Nanobody replacements at the surface of Galdieria Pcc1

The starting design is a 114-residue nanobody that sits against helices of the Galdieria transcription factor Pcc1 and reaches the neighbouring strands.

Target sequence: MESESSTWPCYEEHWVPFASPDLALVALKSIQADPELRPNQVKRILSVQDNSLHVQLYAKDERALRMALQSLQQMIYVVQTAITWFSTDYWKTAA

Starting nanobody: QVQLQESGGGLVQAGGSLRLSCAASGSLSRYYFMGWYRQAPGKQREFVAISIDGRTKYAGSVKGRFTISRDNAKNTVYLQMNSLEPEDTAVYYCNVRQGFDSYWGQGTQVTVSA

Every structure and binding outcome here comes from computational prediction, and none is measured. Residues are numbered sequentially along each chain, without an antibody numbering scheme.

In the nanobody's CDR1, Y31 and F33 lie against target Y77. CDR2 covers target T81, T84 and W85, while framework residues Y37 and F47 meet target W91. From CDR3, F100 reaches into a largely hydrophobic pocket formed by target H14, V16, L69, Q73 and I76. Each mutant is made from the running best, initially this design, and compared with it.

1. What does I52F/Y58H do in CDR2, where I52 touches target T81, T84 and W91 and Y58 has no lasting contact? Prediction: The modelled interaction gets stronger, and this mutant becomes the running best. F52 keeps both threonines and trades target W91 for W85, whose backbone gains a hydrogen bond from binder K57. H58 makes no stable contact, so the new ring at 52 is the likelier cause, though the replacements are not separated.

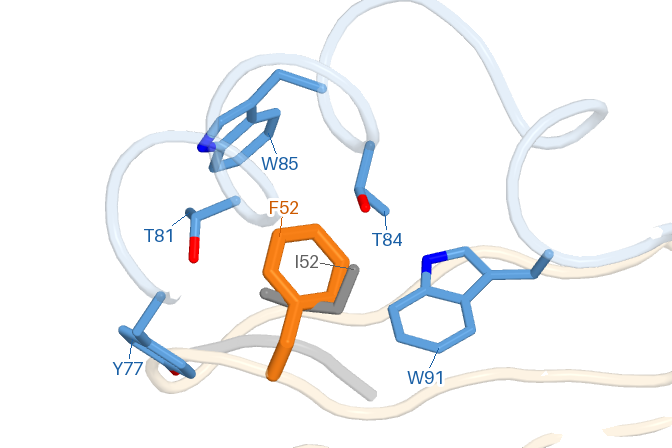
I52F beside target T81, T84, W85 and W91, with the old side chain gray, the new one orange and target residues blue. Here and below, any dashes link polar atoms that lie close in one sampled model; a bond that most other predictions lack is treated as absent in the text.

2. Binder K57 hydrogen-bonds to the backbone of target T84 and W85 and touches W85 and T88. What follows from K57F? Prediction: A large predicted loss, with no reliable placement of the nanobody. A phenyl ring cannot donate hydrogen bonds, so the replacement probably removes an anchor at the end of the target helix.

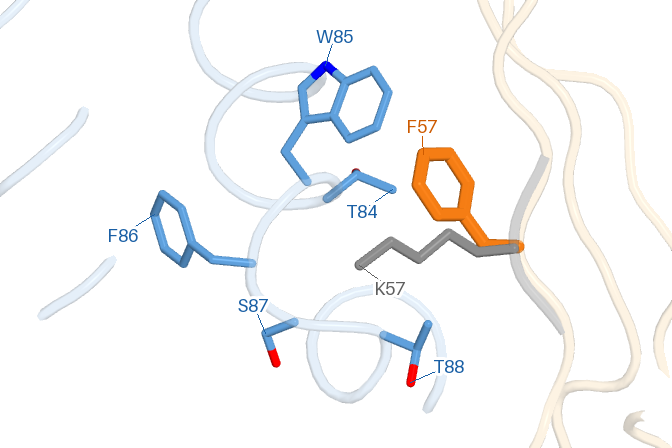
K57F overlaid on the earlier pose, near target T84, W85 and T88.

3. How does F100W fare in the pocket where F100 contacts target H14, V16, L69, L72, Q73 and I76? Prediction: It is predicted to be highly advantageous and is carried forward. W100 retains those contacts and hydrogen-bonds to target H14. The binder backbone also gains bonds to target Q73, from positions 98 and 100, and to Q80, from 99. The indole plausibly fills the pocket better while its NH helps orient the loop.

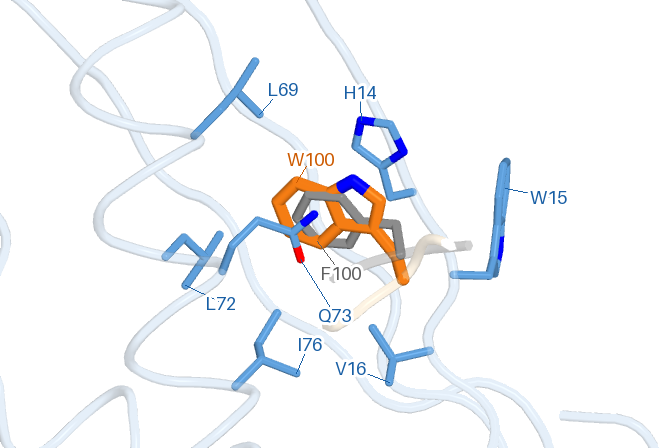
F100W among target H14, V16, L69, L72, Q73 and I76.

4. In CDR1, Y31 rests against target Y77. What happens with Y31S? Prediction: The replacement is predicted to be neutral, and the running best keeps tyrosine. Serine still touches target Y77, suggesting that this contact does not require an aromatic partner.

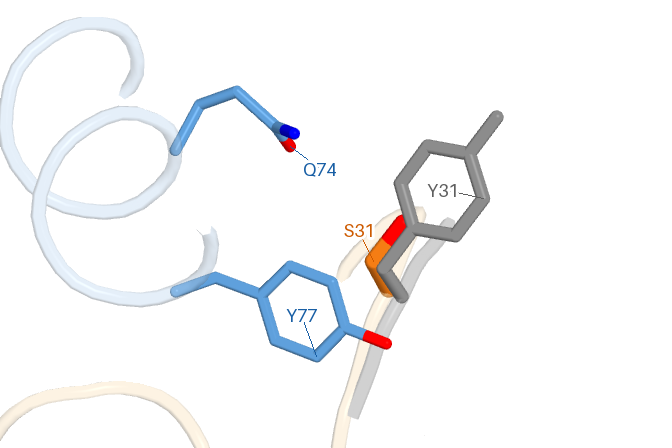
Y31S near target Q74 and Y77.

5. What comes of K57V/W100Y, which changes both the lysine bonded to the backbone of target T84 and W85 and the pocket tryptophan bonded to target H14? Prediction: The pair is predicted to be severely deleterious, and no dependable pose emerges. Valine cannot make lysine's side-chain bonds, and tyrosine may fit the pocket poorly, but this mutant cannot apportion the blame.

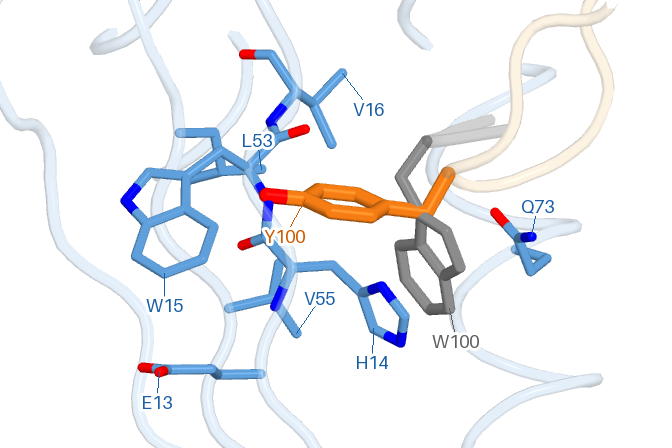
W100Y overlaid on the earlier pose, near target H14, V16 and Q73.

6. In CDR3, R97 touches target P17 and the Q98 backbone bonds to target Q73. What is the effect of R97S/Q98N? Prediction: Predicted affinity is much lower. N98 preserves the backbone bond, but S97 only grazes target Q80, and the bonds from binder D53, G99 and W100 to target Y77, Q80 and H14, respectively, disappear. The shorter side chains may together unsettle the loop.

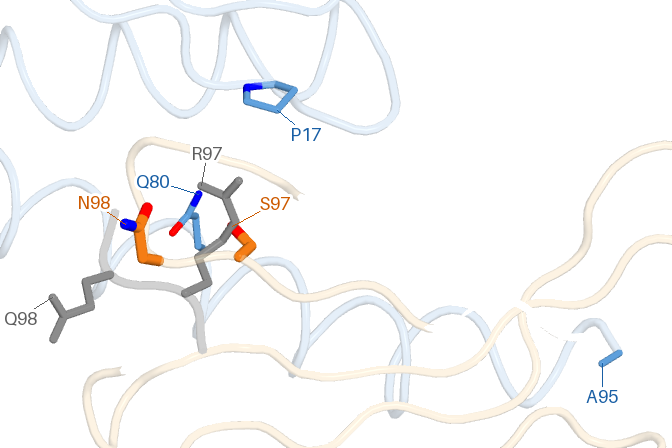
R97S/Q98N with target P17, Q80 and A95.

7. What about R97E/W100F, given that R97 meets target P17 and W100 occupies the pocket beside target H14? Prediction: The modelled interaction gets weaker. E97 touches target W91 and forms a salt bridge with K92. F100 stays in the pocket, but the CDR3 hydrogen bonds that arrived with tryptophan are gone, which probably outweighs any benefit from the new charge pair.

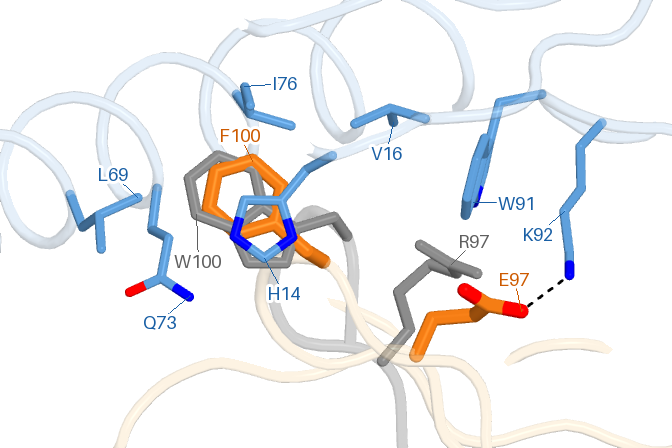
R97E/W100F with target H14, V16, Q73, W91 and K92.

8. Binder Y31 still lies against target Y77. How does Y31R compare? Prediction: A predicted gain makes this the running best. R31 keeps the contact, and binder D53 now touches target Y77 and bonds to it through its side chain instead of its backbone. Arginine can lie favorably against aromatic rings and may also help position the aspartate.

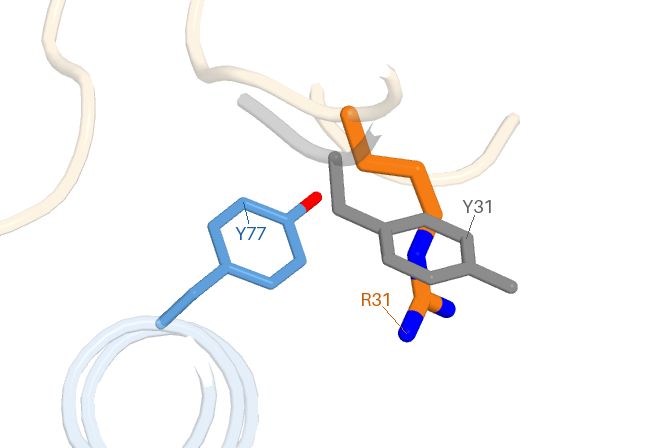
Y31R beside target Y77.

9. The backbone of binder G99 hydrogen-bonds to target Q80. What does G99S change? Prediction: It is predicted to be damaging. S99 keeps that bond and touches target Q73, but binder Q98 and W100 lose their backbone bonds to Q73. The small added contact seems insufficient to repay the disturbance to the loop.

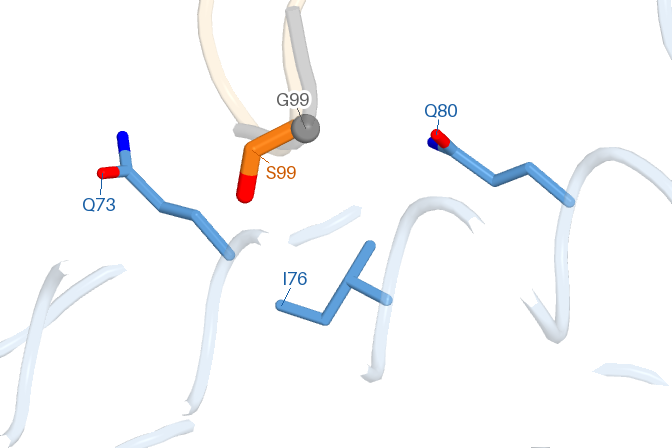
G99S near target Q73, I76 and Q80.

10. How does Q98L affect a position whose backbone bonds to target Q73? Prediction: Predicted affinity is lower, so the running best is unchanged. L98 touches target Q73 without the hydrogen bond, and binder D53 lets go of target Y77. New contacts elsewhere, including binder W100 with target V55, apparently fail to compensate.

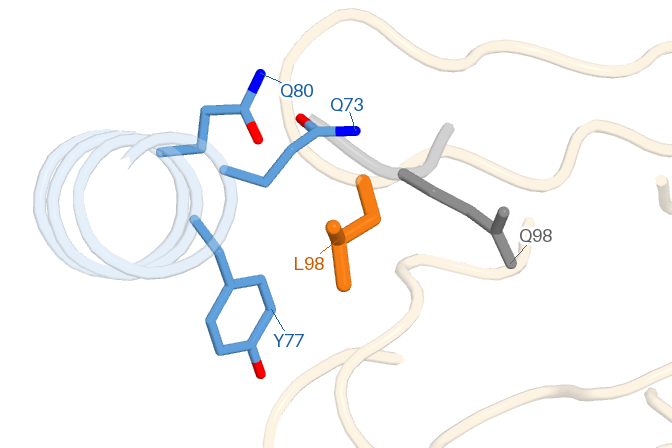
Q98L near target Q73, Y77 and Q80.

11. Binder R31 and D53 both contact target Y77, with D53 supplying a hydrogen bond. What results from R31I/D53E? Prediction: The modelled interaction gets far weaker. The nanobody adopts a different pose, with its I31 against target S30, I31, M75 and V78 and its E53 just brushing S30. Disrupting the polar pair around target Y77 may be responsible, although neither replacement is tested alone.

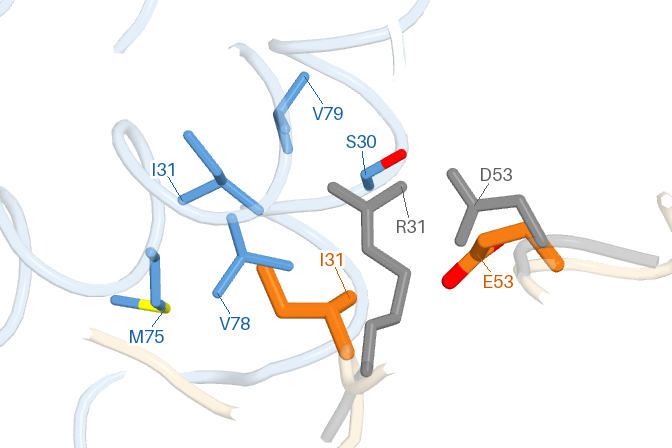
R31I/D53E near target S30, I31, M75 and V78, with the earlier binder overlaid on the mutant's pose.

12. What does A59N/W100Q do, when A59 in CDR2 has no persistent contact and W100 sits in the pocket by target H14? Prediction: The pair is predicted to be very damaging. The pose changes, with Q100 bonding to target Q74 and touching Y77, while N59 finds no steady partner. Glutamine probably lacks the broad nonpolar surface that the pocket favors.

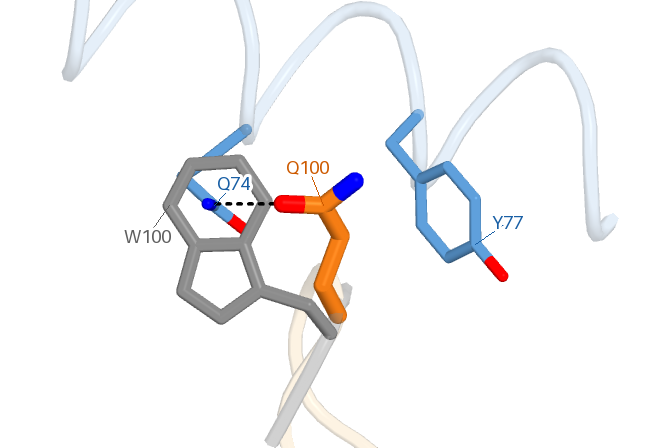
W100Q near target Q74 and Y77, with the earlier binder overlaid on the mutant's pose.

13. What happens with W100Y alone, exchanging the pocket indole that bonds to target H14 for a phenol? Prediction: The predicted loss is large. Y100 keeps most pocket contacts and the backbone bond to target Q73, but loses the H14 bond and the V16 contact. Aromatic character therefore appears insufficient without tryptophan's shape and well-placed NH.

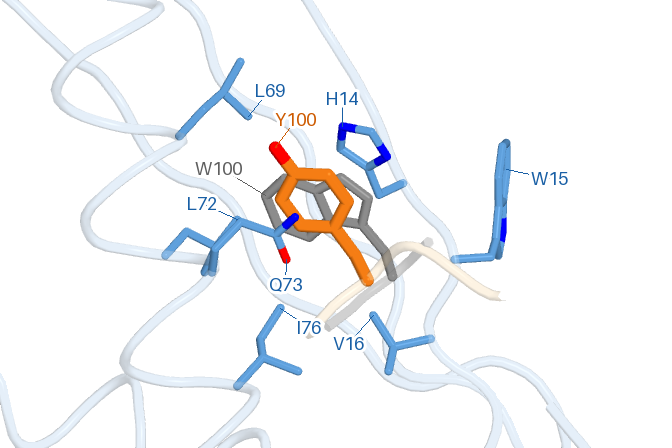
W100Y among target H14, V16, L69, L72, Q73 and I76.

14. Binder F52 covers target T81, T84 and W85, while binder R97 touches target P17 and W91. How does F52I/R97K fare? Prediction: It is predicted to be strongly deleterious. I52 loses target T84, K97 only skims target Q80 and A94, and binder W100 loses its backbone bond to Q73. Preserving hydrophobicity and charge is apparently not enough, though either replacement could dominate.

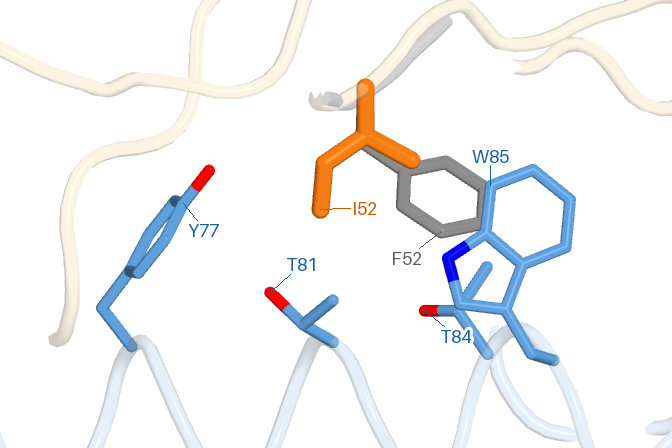
F52I beside target Y77, T81, T84 and W85.

15. What is the effect of G99K on the glycine whose backbone bonds to target Q80? Prediction: Predicted affinity is far lower, and the nanobody cannot be placed with confidence. No contacts are available to explain this, but a flexible, charged side chain may be hard to accommodate against the helix.

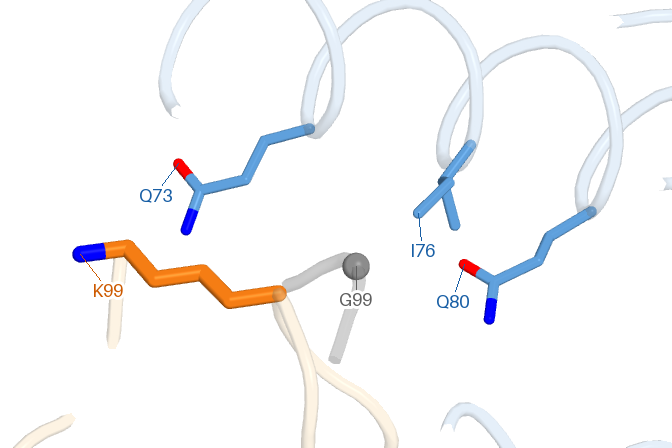
G99K with target Q73, I76 and Q80.

16. The backbones of binder Q98 and G99 bond to target Q73 and Q80, respectively. What comes of Q98L/G99Y? Prediction: The pair is predicted to be beneficial and becomes the running best. The pose shifts, L98 meets target Y77, and Y99 lies against Q73 and Y77 while keeping the Q80 bond. Since Q98L alone gives a predicted loss, tyrosine makes the difference, at least alongside leucine. Its ring may cover enough helix surface to offset the lost backbone bonds to Q73.

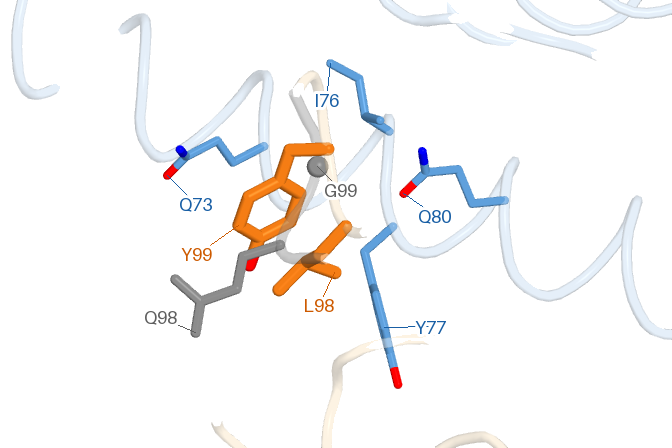
Q98L/G99Y with target Q73, I76, Y77 and Q80.

17. Binder L98 now leans on target Y77. What does L98F do? Prediction: The modelled interaction gets weaker, and leucine stays. F98 loses target Y77 and makes only glancing contact with Q80, suggesting that the rigid ring cannot settle where leucine does.

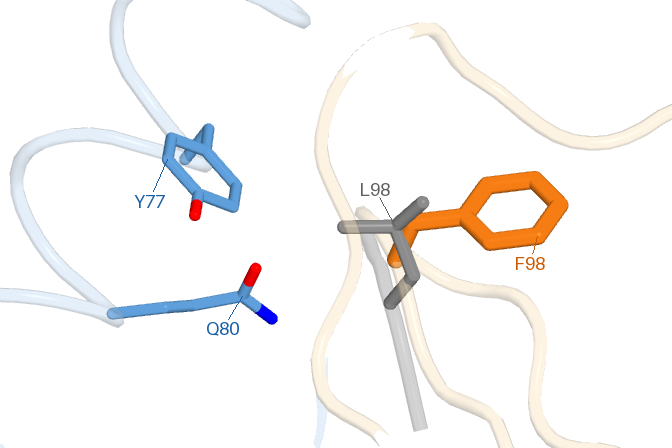
L98F near target Y77 and Q80.

The overall best is mutant 16, carrying Y31R/I52F/Y58H/Q98L/G99Y/F100W. Its predicted affinity is much higher than the starting design's, and its interface is modelled with confidence.

Final nanobody: QVQLQESGGGLVQAGGSLRLSCAASGSLSRRYFMGWYRQAPGKQREFVAISFDGRTKHAGSVKGRFTISRDNAKNTVYLQMNSLEPEDTAVYYCNVRLYWDSYWGQGTQVTVSA

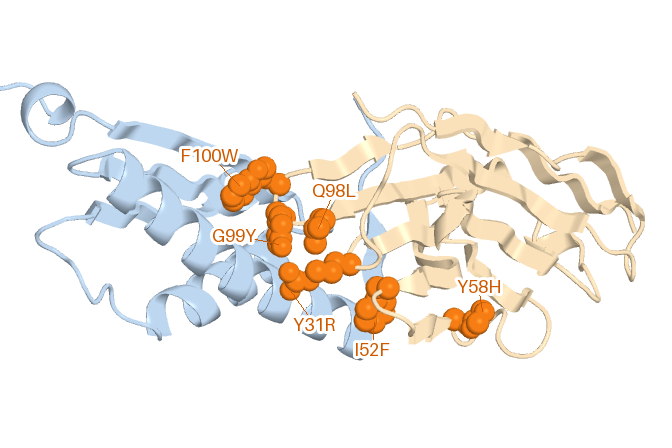
The final complex, with the target pale blue, the binder pale orange and side chains that differ from the start as orange spheres.

The predictions favor tryptophan at binder position 100, filling the hydrophobic pocket and bonding to target H14. Along the helix, they favor R31, D53, L98 and Y99 around target Y77, with the last two taken as a pair, and aromatic F33 and F52 over target T81 and T84. Binder K57 supplies hydrogen bonds to the backbone at the helix end. In the final model, binder R97 forms a salt bridge with target D89, and framework residues R45 and F47 pair backbone to backbone with target W91 and D89.

The predictions disfavor smaller residues at binder position 100, hydrophobic replacements at 57, serine or lysine at 99, and phenylalanine at 98. They also argue for keeping R97 and the R31 and D53 pair, although that evidence comes mainly from double replacements.